# A nanobody against a cyanobacterial DUF2007 protein

The starting design is a 120-residue nanobody modelled against a DUF2007 domain-containing protein from Cyanophyceae.

Target sequence: MTWTTIRTTKARWEAEFMGQLLESHSIPNRVLSIGLGIYCGQGSQAALQVRSQDQWTARLLLSPQEDD

Starting design: EVQLVESGGGLVQPGGSLRLSCTTSTSISSFNTVGWYRQAPGKQRELVASIMRVGITNYADSMKGRFTISRDNARNTVFLEMNNLTTEDTAVYYCNAVRIYRSGGFGTYWGQGTQVTVSS

A model of the two together, with the target as the first chain:
């Protein structure tokens, strides 16, 4: 069982929102900060991870739509 | 201007059934998920059921077997069939939709809610 990154975001709060959506669909997840934002005084980029067994459902749930 | 309009709430006796509807102002297939939450007085809002764009459904454990979520894409409507209702199901039920954009943004939309009251 391994964690895999299914989305990276420019800010941590975006990944946390998507994580809450995954949790509402019973998909365990975690958010890891991956940027150097603390060195630059900005919010860090984040990785949203799920277990490899959940990645297809998670990617379907989070499939982005084109902007209107 | 995404709008969600709930209907179908009302007063019902214990053991009864109700069907809630949520009609969206845009194509329902444009949302990553559409679902139902509820909030009873003095309690936290909780998930009841949701349906993903691809048709996969999810239910809170306490609703399993009694509630059914379904949709009609042609009418832009999501339904919640609630059966065998008890007084513990009394709450305001809210329709919720989430859309995630390629640009990295997302939209979260809520209806105004419809009251469901289960009482003798």
């Amino acid at each position: 069982m391994t964690w895999t990154t299914i989305r990276t975001t420019k800010a941590r709060w975006e990944a946390e929102f998507m994580g809450q959506l995954l949790e509402s669909h019973s998909i365990p997840n975690r958010v890891l900060s991956i940027g150097l934002g603390i060195y630059c005084g900005q919010g860090s980029q984040a990785a949203l991870q799920v277990r490899s067994q959940d990645q297809w459902t998670a990617r379907l749930l989070l499939s982005p739509q084109e902007d209107d | 201007e995404v709008q969600l309009v709930e209907s179908g709430g009302g007063l019902v006796q214990p053991g009864g059934s109700l069907r809630l509807s949520c009609t969206t102002s845009t194509s329902i297939s444009s949302f990553n998920t559409v679902g139902w939450y509820r909030q009873a007085p003095g309690k936290q809002r909780e998930l009841v059921a949701s349906i993903m764009r691809v048709g996969i459904t999810n239910y809170a454990d306490s609703m399993k077997g009694r509630f059914t979520i379904s949709r009609d894409n042609a009418r832009n409507t999501v339904f919640l069939e609630m059966n065998n209702l008890t007084t513990e199901d009394t709450a305001v039920y809210y329709c919720n939709a989430v859309r995630i954009y390629r640009s990295g943004g997302f939209g979260t939309y809520w209806g105004q809610g419809t009251q469901v009251t289960v009482s003798s």

Numbering runs sequentially along each chain, without an antibody scheme. The binder's CDR1 and CDR2 loops gather around target Ser24, His25, Leu60 and Leu61, all in helices. CDR3 covers a largely hydrophobic patch including target Phe17, Met18 and Leu21, and pairs its backbone with the target loop at Gln65.

Every structure and outcome here is a computed prediction, unconfirmed by experiment. Each step changes the parent sequence, meaning the best design so far, and is judged against it. Only improvements are carried forward.

1. R53S replaces a CDR2 arginine that hydrogen-bonds to target Gln65. Introduced into the parent sequence, it produces no net change in predicted binding. Serine only grazes Gln65, and binder Arg99 and Arg102 lose their contacts with that residue, so these interactions seem dispensable here.

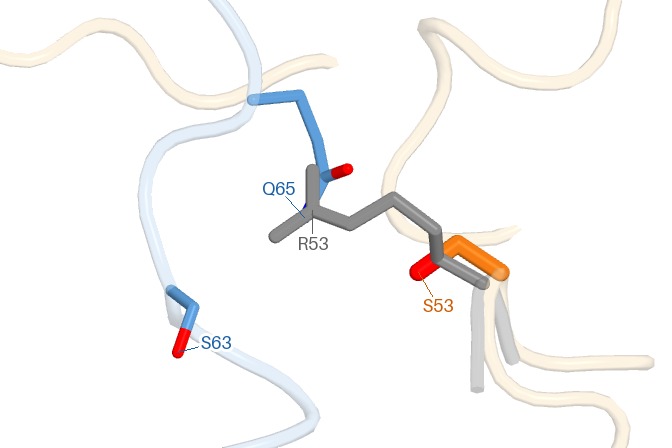
R53S beside target Ser63 and Gln65, with the old side chain gray, the new one orange and target residues blue. Only one of the repeated predictions is pictured each time, with dashes for its possible hydrogen bonds; the text goes by what most predictions agree on, which may be fewer bonds.

2. S30A changes a CDR1 serine that brushes target Gln65. In the prediction, the mutant looks like a wash. Alanine makes the same marginal contact, suggesting that the hydroxyl contributes little.

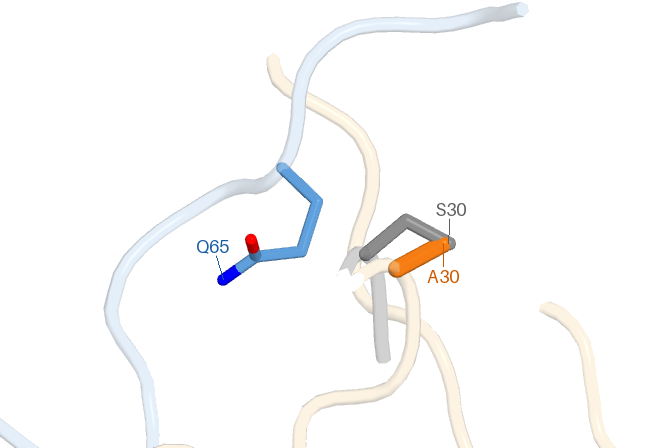
S30A beside target Gln65.

3. N58L replaces a CDR2 asparagine that hydrogen-bonds to the backbone of target Ser24 and rests against His25. Introducing it lowers the binder's predicted affinity, and the complex cannot be modelled reliably. Leucine is similar in size but has no polar group, so the missing hydrogen bond is a likely cause.

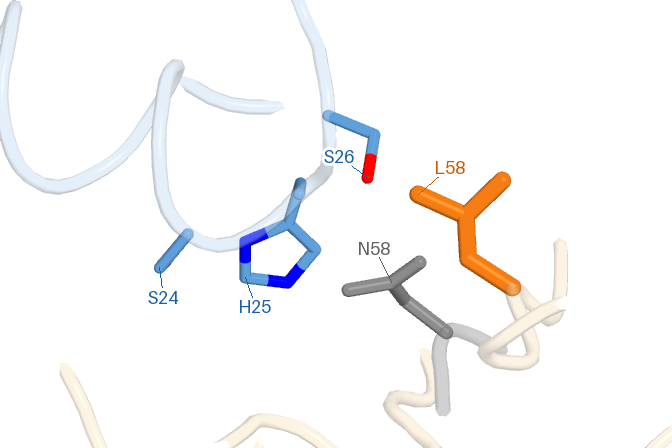
N58L with target Ser24, His25 and Ser26.

4. S50T and I100T come together. In CDR2, Ser50 hydrogen-bonds to target His25; in CDR3, Ile100 lies against target Met18 and Leu62 and pairs backbones with Gln65. When introduced into this binder, the changes severely impair predicted binding, leaving its placement uncertain. Threonine may be too small and polar for the patch beneath position 100, although neither change is isolated.

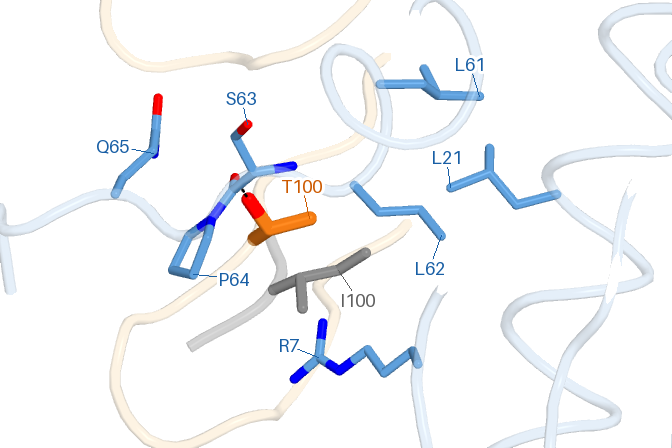
I100T with target residues including Leu21, Leu62 and Gln65.

5. V54T alters a CDR2 valine that touches target Leu60. In the parent sequence, it produces a loss in predicted binding, with no dependable structure to inspect. Threonine nearly matches valine in shape, which points to the cost of putting a hydroxyl against a leucine.

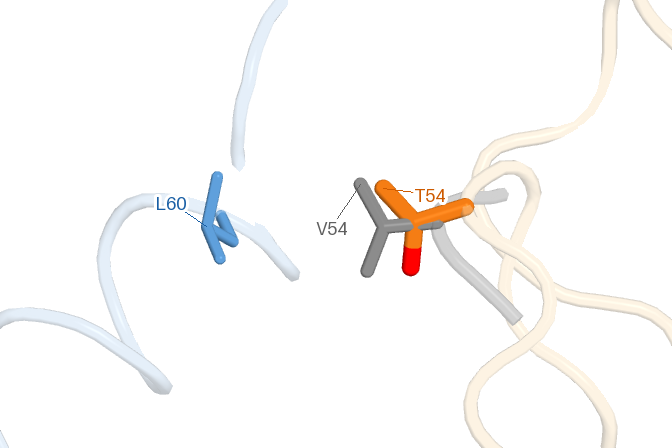
V54T beside target Leu60.

6. V54F and V98K change that same valine and a CDR3 valine lying on target Phe17 and Leu21. As modelled, the double mutant looks about even. Phe54 keeps the Leu60 contact, and Lys98 keeps both its partners, probably through its hydrocarbon stem. Among nearby shifts, binder Thr33 takes over from Ser50 in hydrogen-bonding to target His25. Both positions may accept larger side chains, though opposing effects could be cancelling.

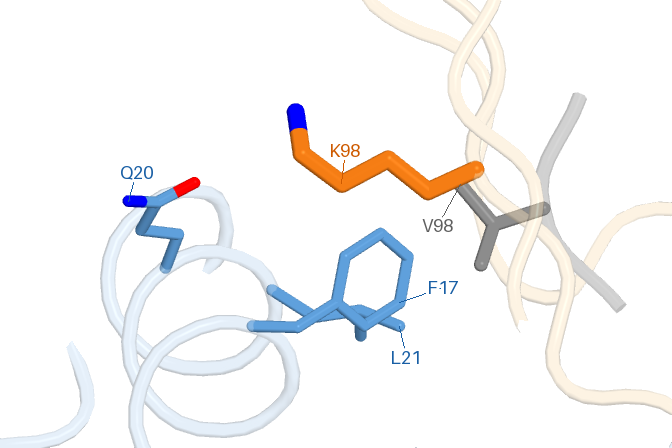
V98K with target Phe17, Gln20 and Leu21.

7. T33Y replaces a CDR1 threonine that sits against target His25 and Leu61. Introducing it lowers the expected affinity, and no convincing bound arrangement emerges. The aromatic ring plausibly needs more room than this site offers.

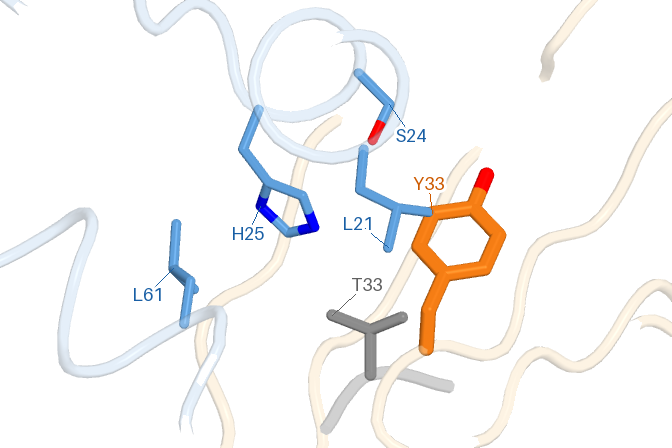
T33Y with target Leu21, Ser24, His25 and Leu61.

8. Y101S changes a CDR3 tyrosine that leans on target Asp67. When introduced into this binder, it improves predicted binding and joins the parent sequence. Serine only skims target Pro64 and Gln65, but binder Asn32 and Arg53 now pack against Gln65, and binder Arg102 against target Glu66. Removing the ring may let the target loop settle closer.

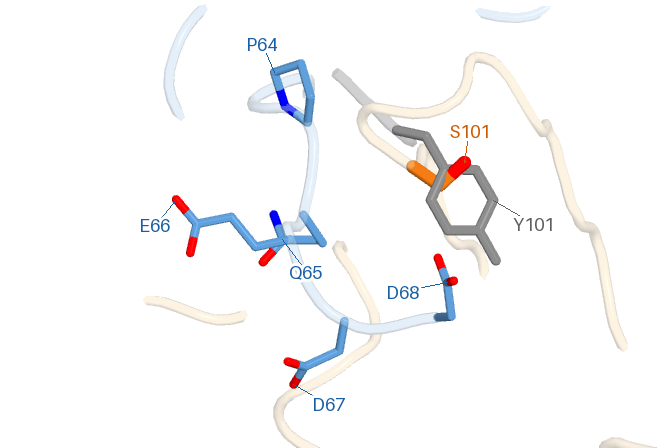
Y101S along target residues Pro64 to Asp68.

9. F106V replaces a CDR3 phenylalanine that spans target Trp13, Glu14, Phe17 and Met18. Introduced into the parent sequence, it produces a loss in computed binding and an uncertain interface. Valine is probably too short to cover the same stretch of helix.

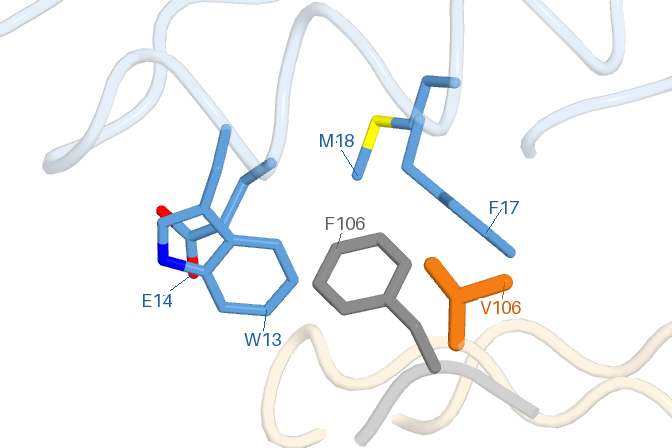
F106V with target Trp13, Glu14, Phe17 and Met18.

10. I100V changes the isoleucine that contacts target Met18 and Leu62 and shares a backbone hydrogen bond with Gln65. Honestly, the modelled mutant looks like a large step backward, with no trustworthy placement on the target. Valine is still hydrophobic and only one carbon smaller, so the site appears to demand a close fit.

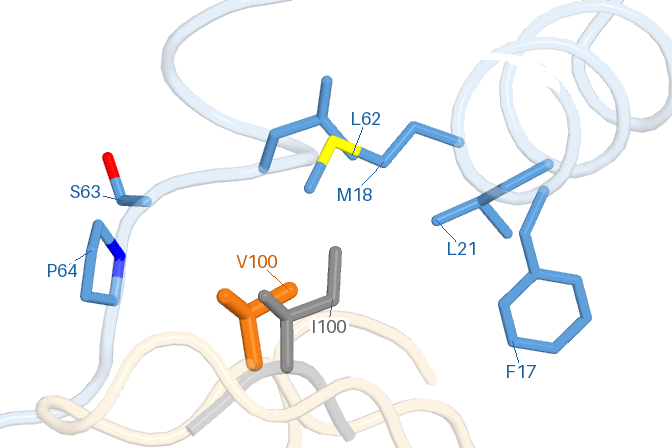
I100V with target residues including Phe17, Met18, Leu21 and Leu62.

11. S50R and I100L alter the serine bonded to target His25 and the isoleucine against target Met18 and Leu62. Introducing them sharply lowers predicted affinity, and the new contacts cannot be read reliably. Arginine may crowd His25, leucine's different branching may fit poorly, or both.

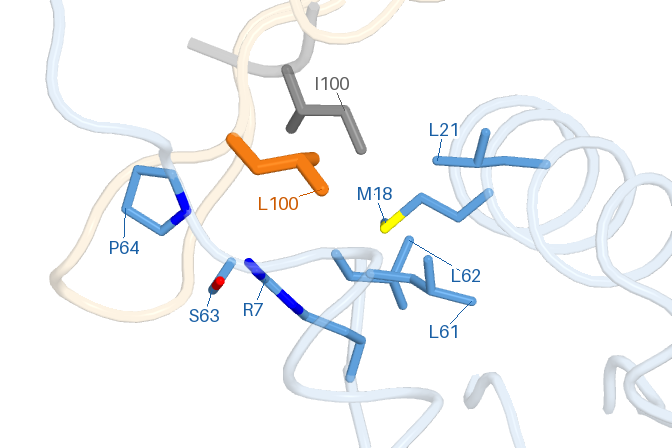
I100L with target residues including Met18, Leu21 and Leu62.

12. M52L and V98L replace a CDR2 methionine lying on target Leu60 and Leu61 and the valine on target Phe17 and Leu21. Together they greatly impair modelled binding and leave the binder's position in doubt. Branched leucine may fail to fit where flexible methionine does. Position 98 accepts lysine in step 6, which casts some suspicion on M52L without establishing it as the cause.

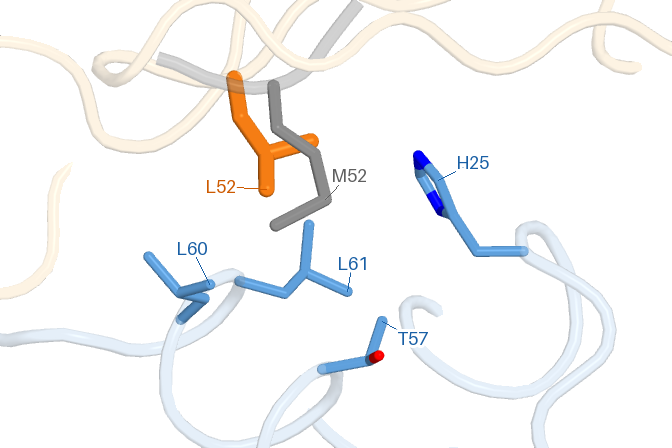
M52L with target His25, Thr57, Leu60 and Leu61.

13. T33S and R102T come together. Binder Thr33 touches target His25, while Arg102 in CDR3 runs along target Pro64 to Glu66, pairing backbones with Gln65 and forming a salt bridge with Glu66. Introduced into the parent sequence, they produce a large gain in predicted binding, and both are kept. Ser33 hydrogen-bonds to His25, and binder Ser50 gains a bond to the backbone of target Ser24. Thr102 gives up the salt bridge but retains the backbone pairing and contact with Pro64 and Glu66. A better polar network around His25 could explain the gain, but the credit belongs to the pair.

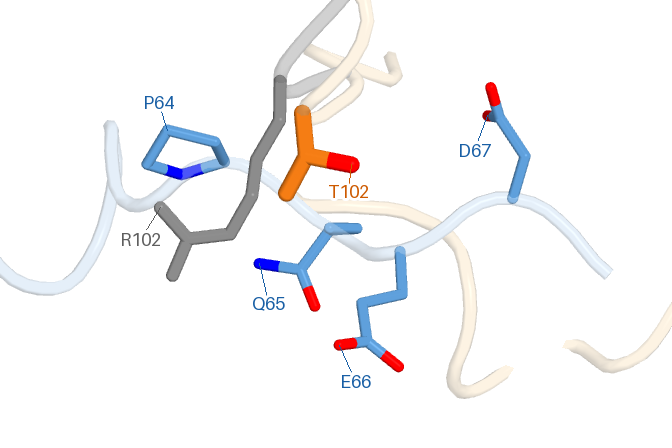
R102T along target residues Pro64 to Asp67.

14. I56L in CDR2 and G107S in CDR3 change residues that lightly touch target His25 and Phe17, respectively. In the prediction, the mutant looks like a wash. Both positions stay peripheral, which may explain their tolerance. A new salt bridge between binder Arg99 and target Asp67 brings no evident net benefit.

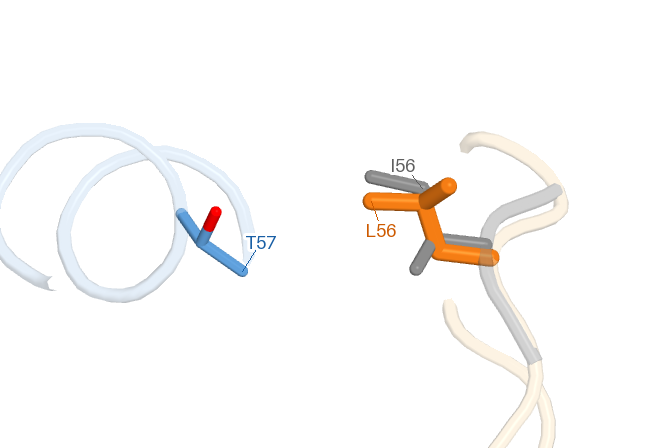
I56L beside target Thr57.

15. T57P changes the binder's own Thr57, a CDR2 residue with no consistent target contact. Introducing it raises predicted affinity, and it enters the parent sequence. Proline makes no lasting contact either; binder Thr102 gains packing against target Gln65, while binder Ser103 loses its hydrogen bond to target Asp67. These contacts do not explain the gain, though proline might stiffen the backbone in a useful shape.

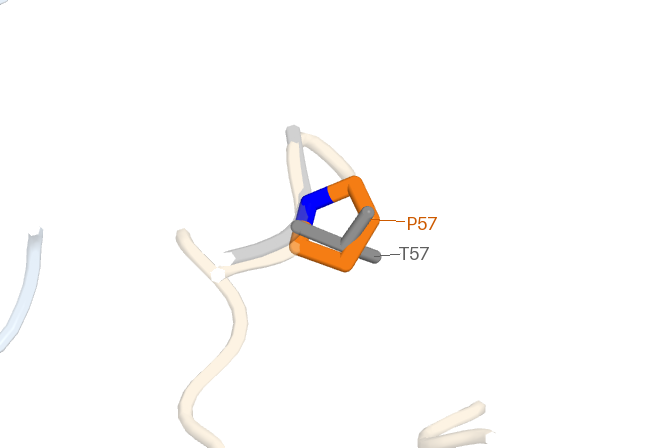
T57P in the binder, with no target residue near enough to draw.

16. S50N replaces the serine that now hydrogen-bonds to target His25 and the Ser24 backbone. When introduced into this binder, it has essentially no effect on predicted binding. Asparagine keeps those bonds and adds another to Ser24, while binder framework residue Leu47 loses contact with Ser24. The two effects may offset each other.

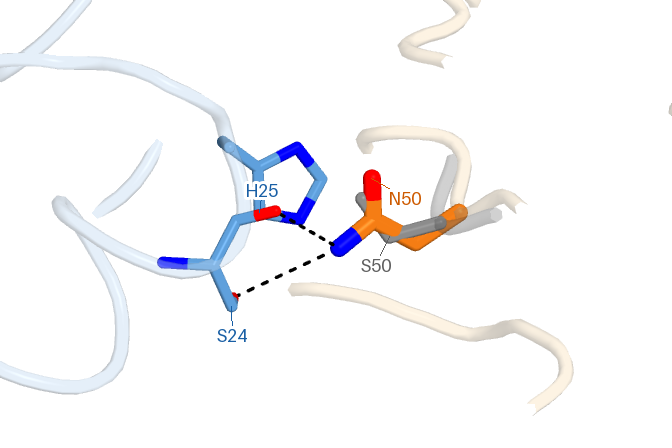
S50N with target Ser24 and His25.

17. S30A returns in the current parent sequence, where the serine still only brushes target Gln65. It produces no net change in computed binding. Alanine remains at the fringe, and the shifts elsewhere seem to balance: binder Ile100 gains packing with target Pro64 as binder Thr102 loses packing with Gln65.

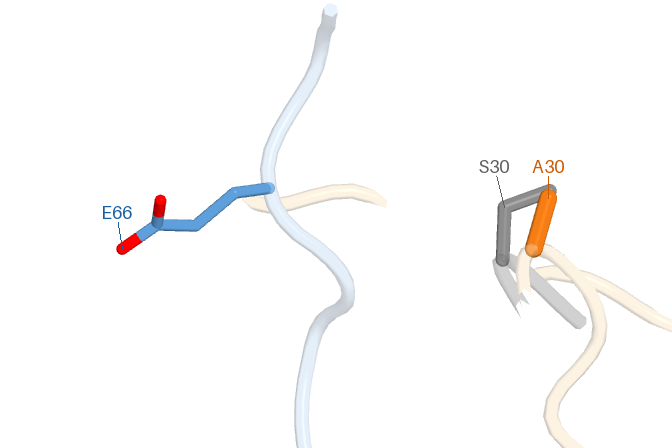
S30A beside target Glu66.

The best design is the one from step 15. It carries T33S, T57P, Y101S and R102T, has a confidently modelled interface, and is predicted to bind far better than the start.

Final design: EVQLVESGGGLVQPGGSLRLSCTTSTSISSFNSVGWYRQAPGKQRELVASIMRVGIPNYADSMKGRFTISRDNARNTVFLEMNNLTTEDTAVYYCNAVRISTSGGFGTYWGQGTQVTVSS

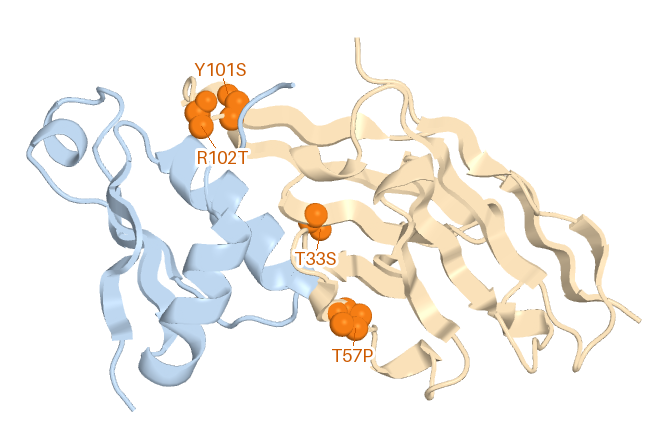
The whole final complex, with the target pale blue, the binder pale orange and side chains that differ from the start as orange spheres.

Against this target's helices, the predictions favor closely fitted hydrophobic side chains. The clearest cases are isoleucine at binder position 100, on target Met18 and Leu62, and a broad ring at 106, across target Trp13 and Phe17. Binder Met52 and Val98 complete this surface and fare badly when both become leucine.

Around target Ser24 and His25, the predictions favor compact hydrogen-bonding residues: serine at binder position 33, serine or asparagine at 50, and asparagine at 58. Along the target loop, the favored design pairs backbones with Gln65 and has small polar residues at binder positions 101 and 102, with little sign that salt bridges matter. Proline at binder position 57 appears to help indirectly.

The changes to avoid, on these predictions, are shrinking binder Ile100 or Phe106, putting a bulky ring at 33, adding polarity at 54, and removing the hydrogen-bonding group at 58.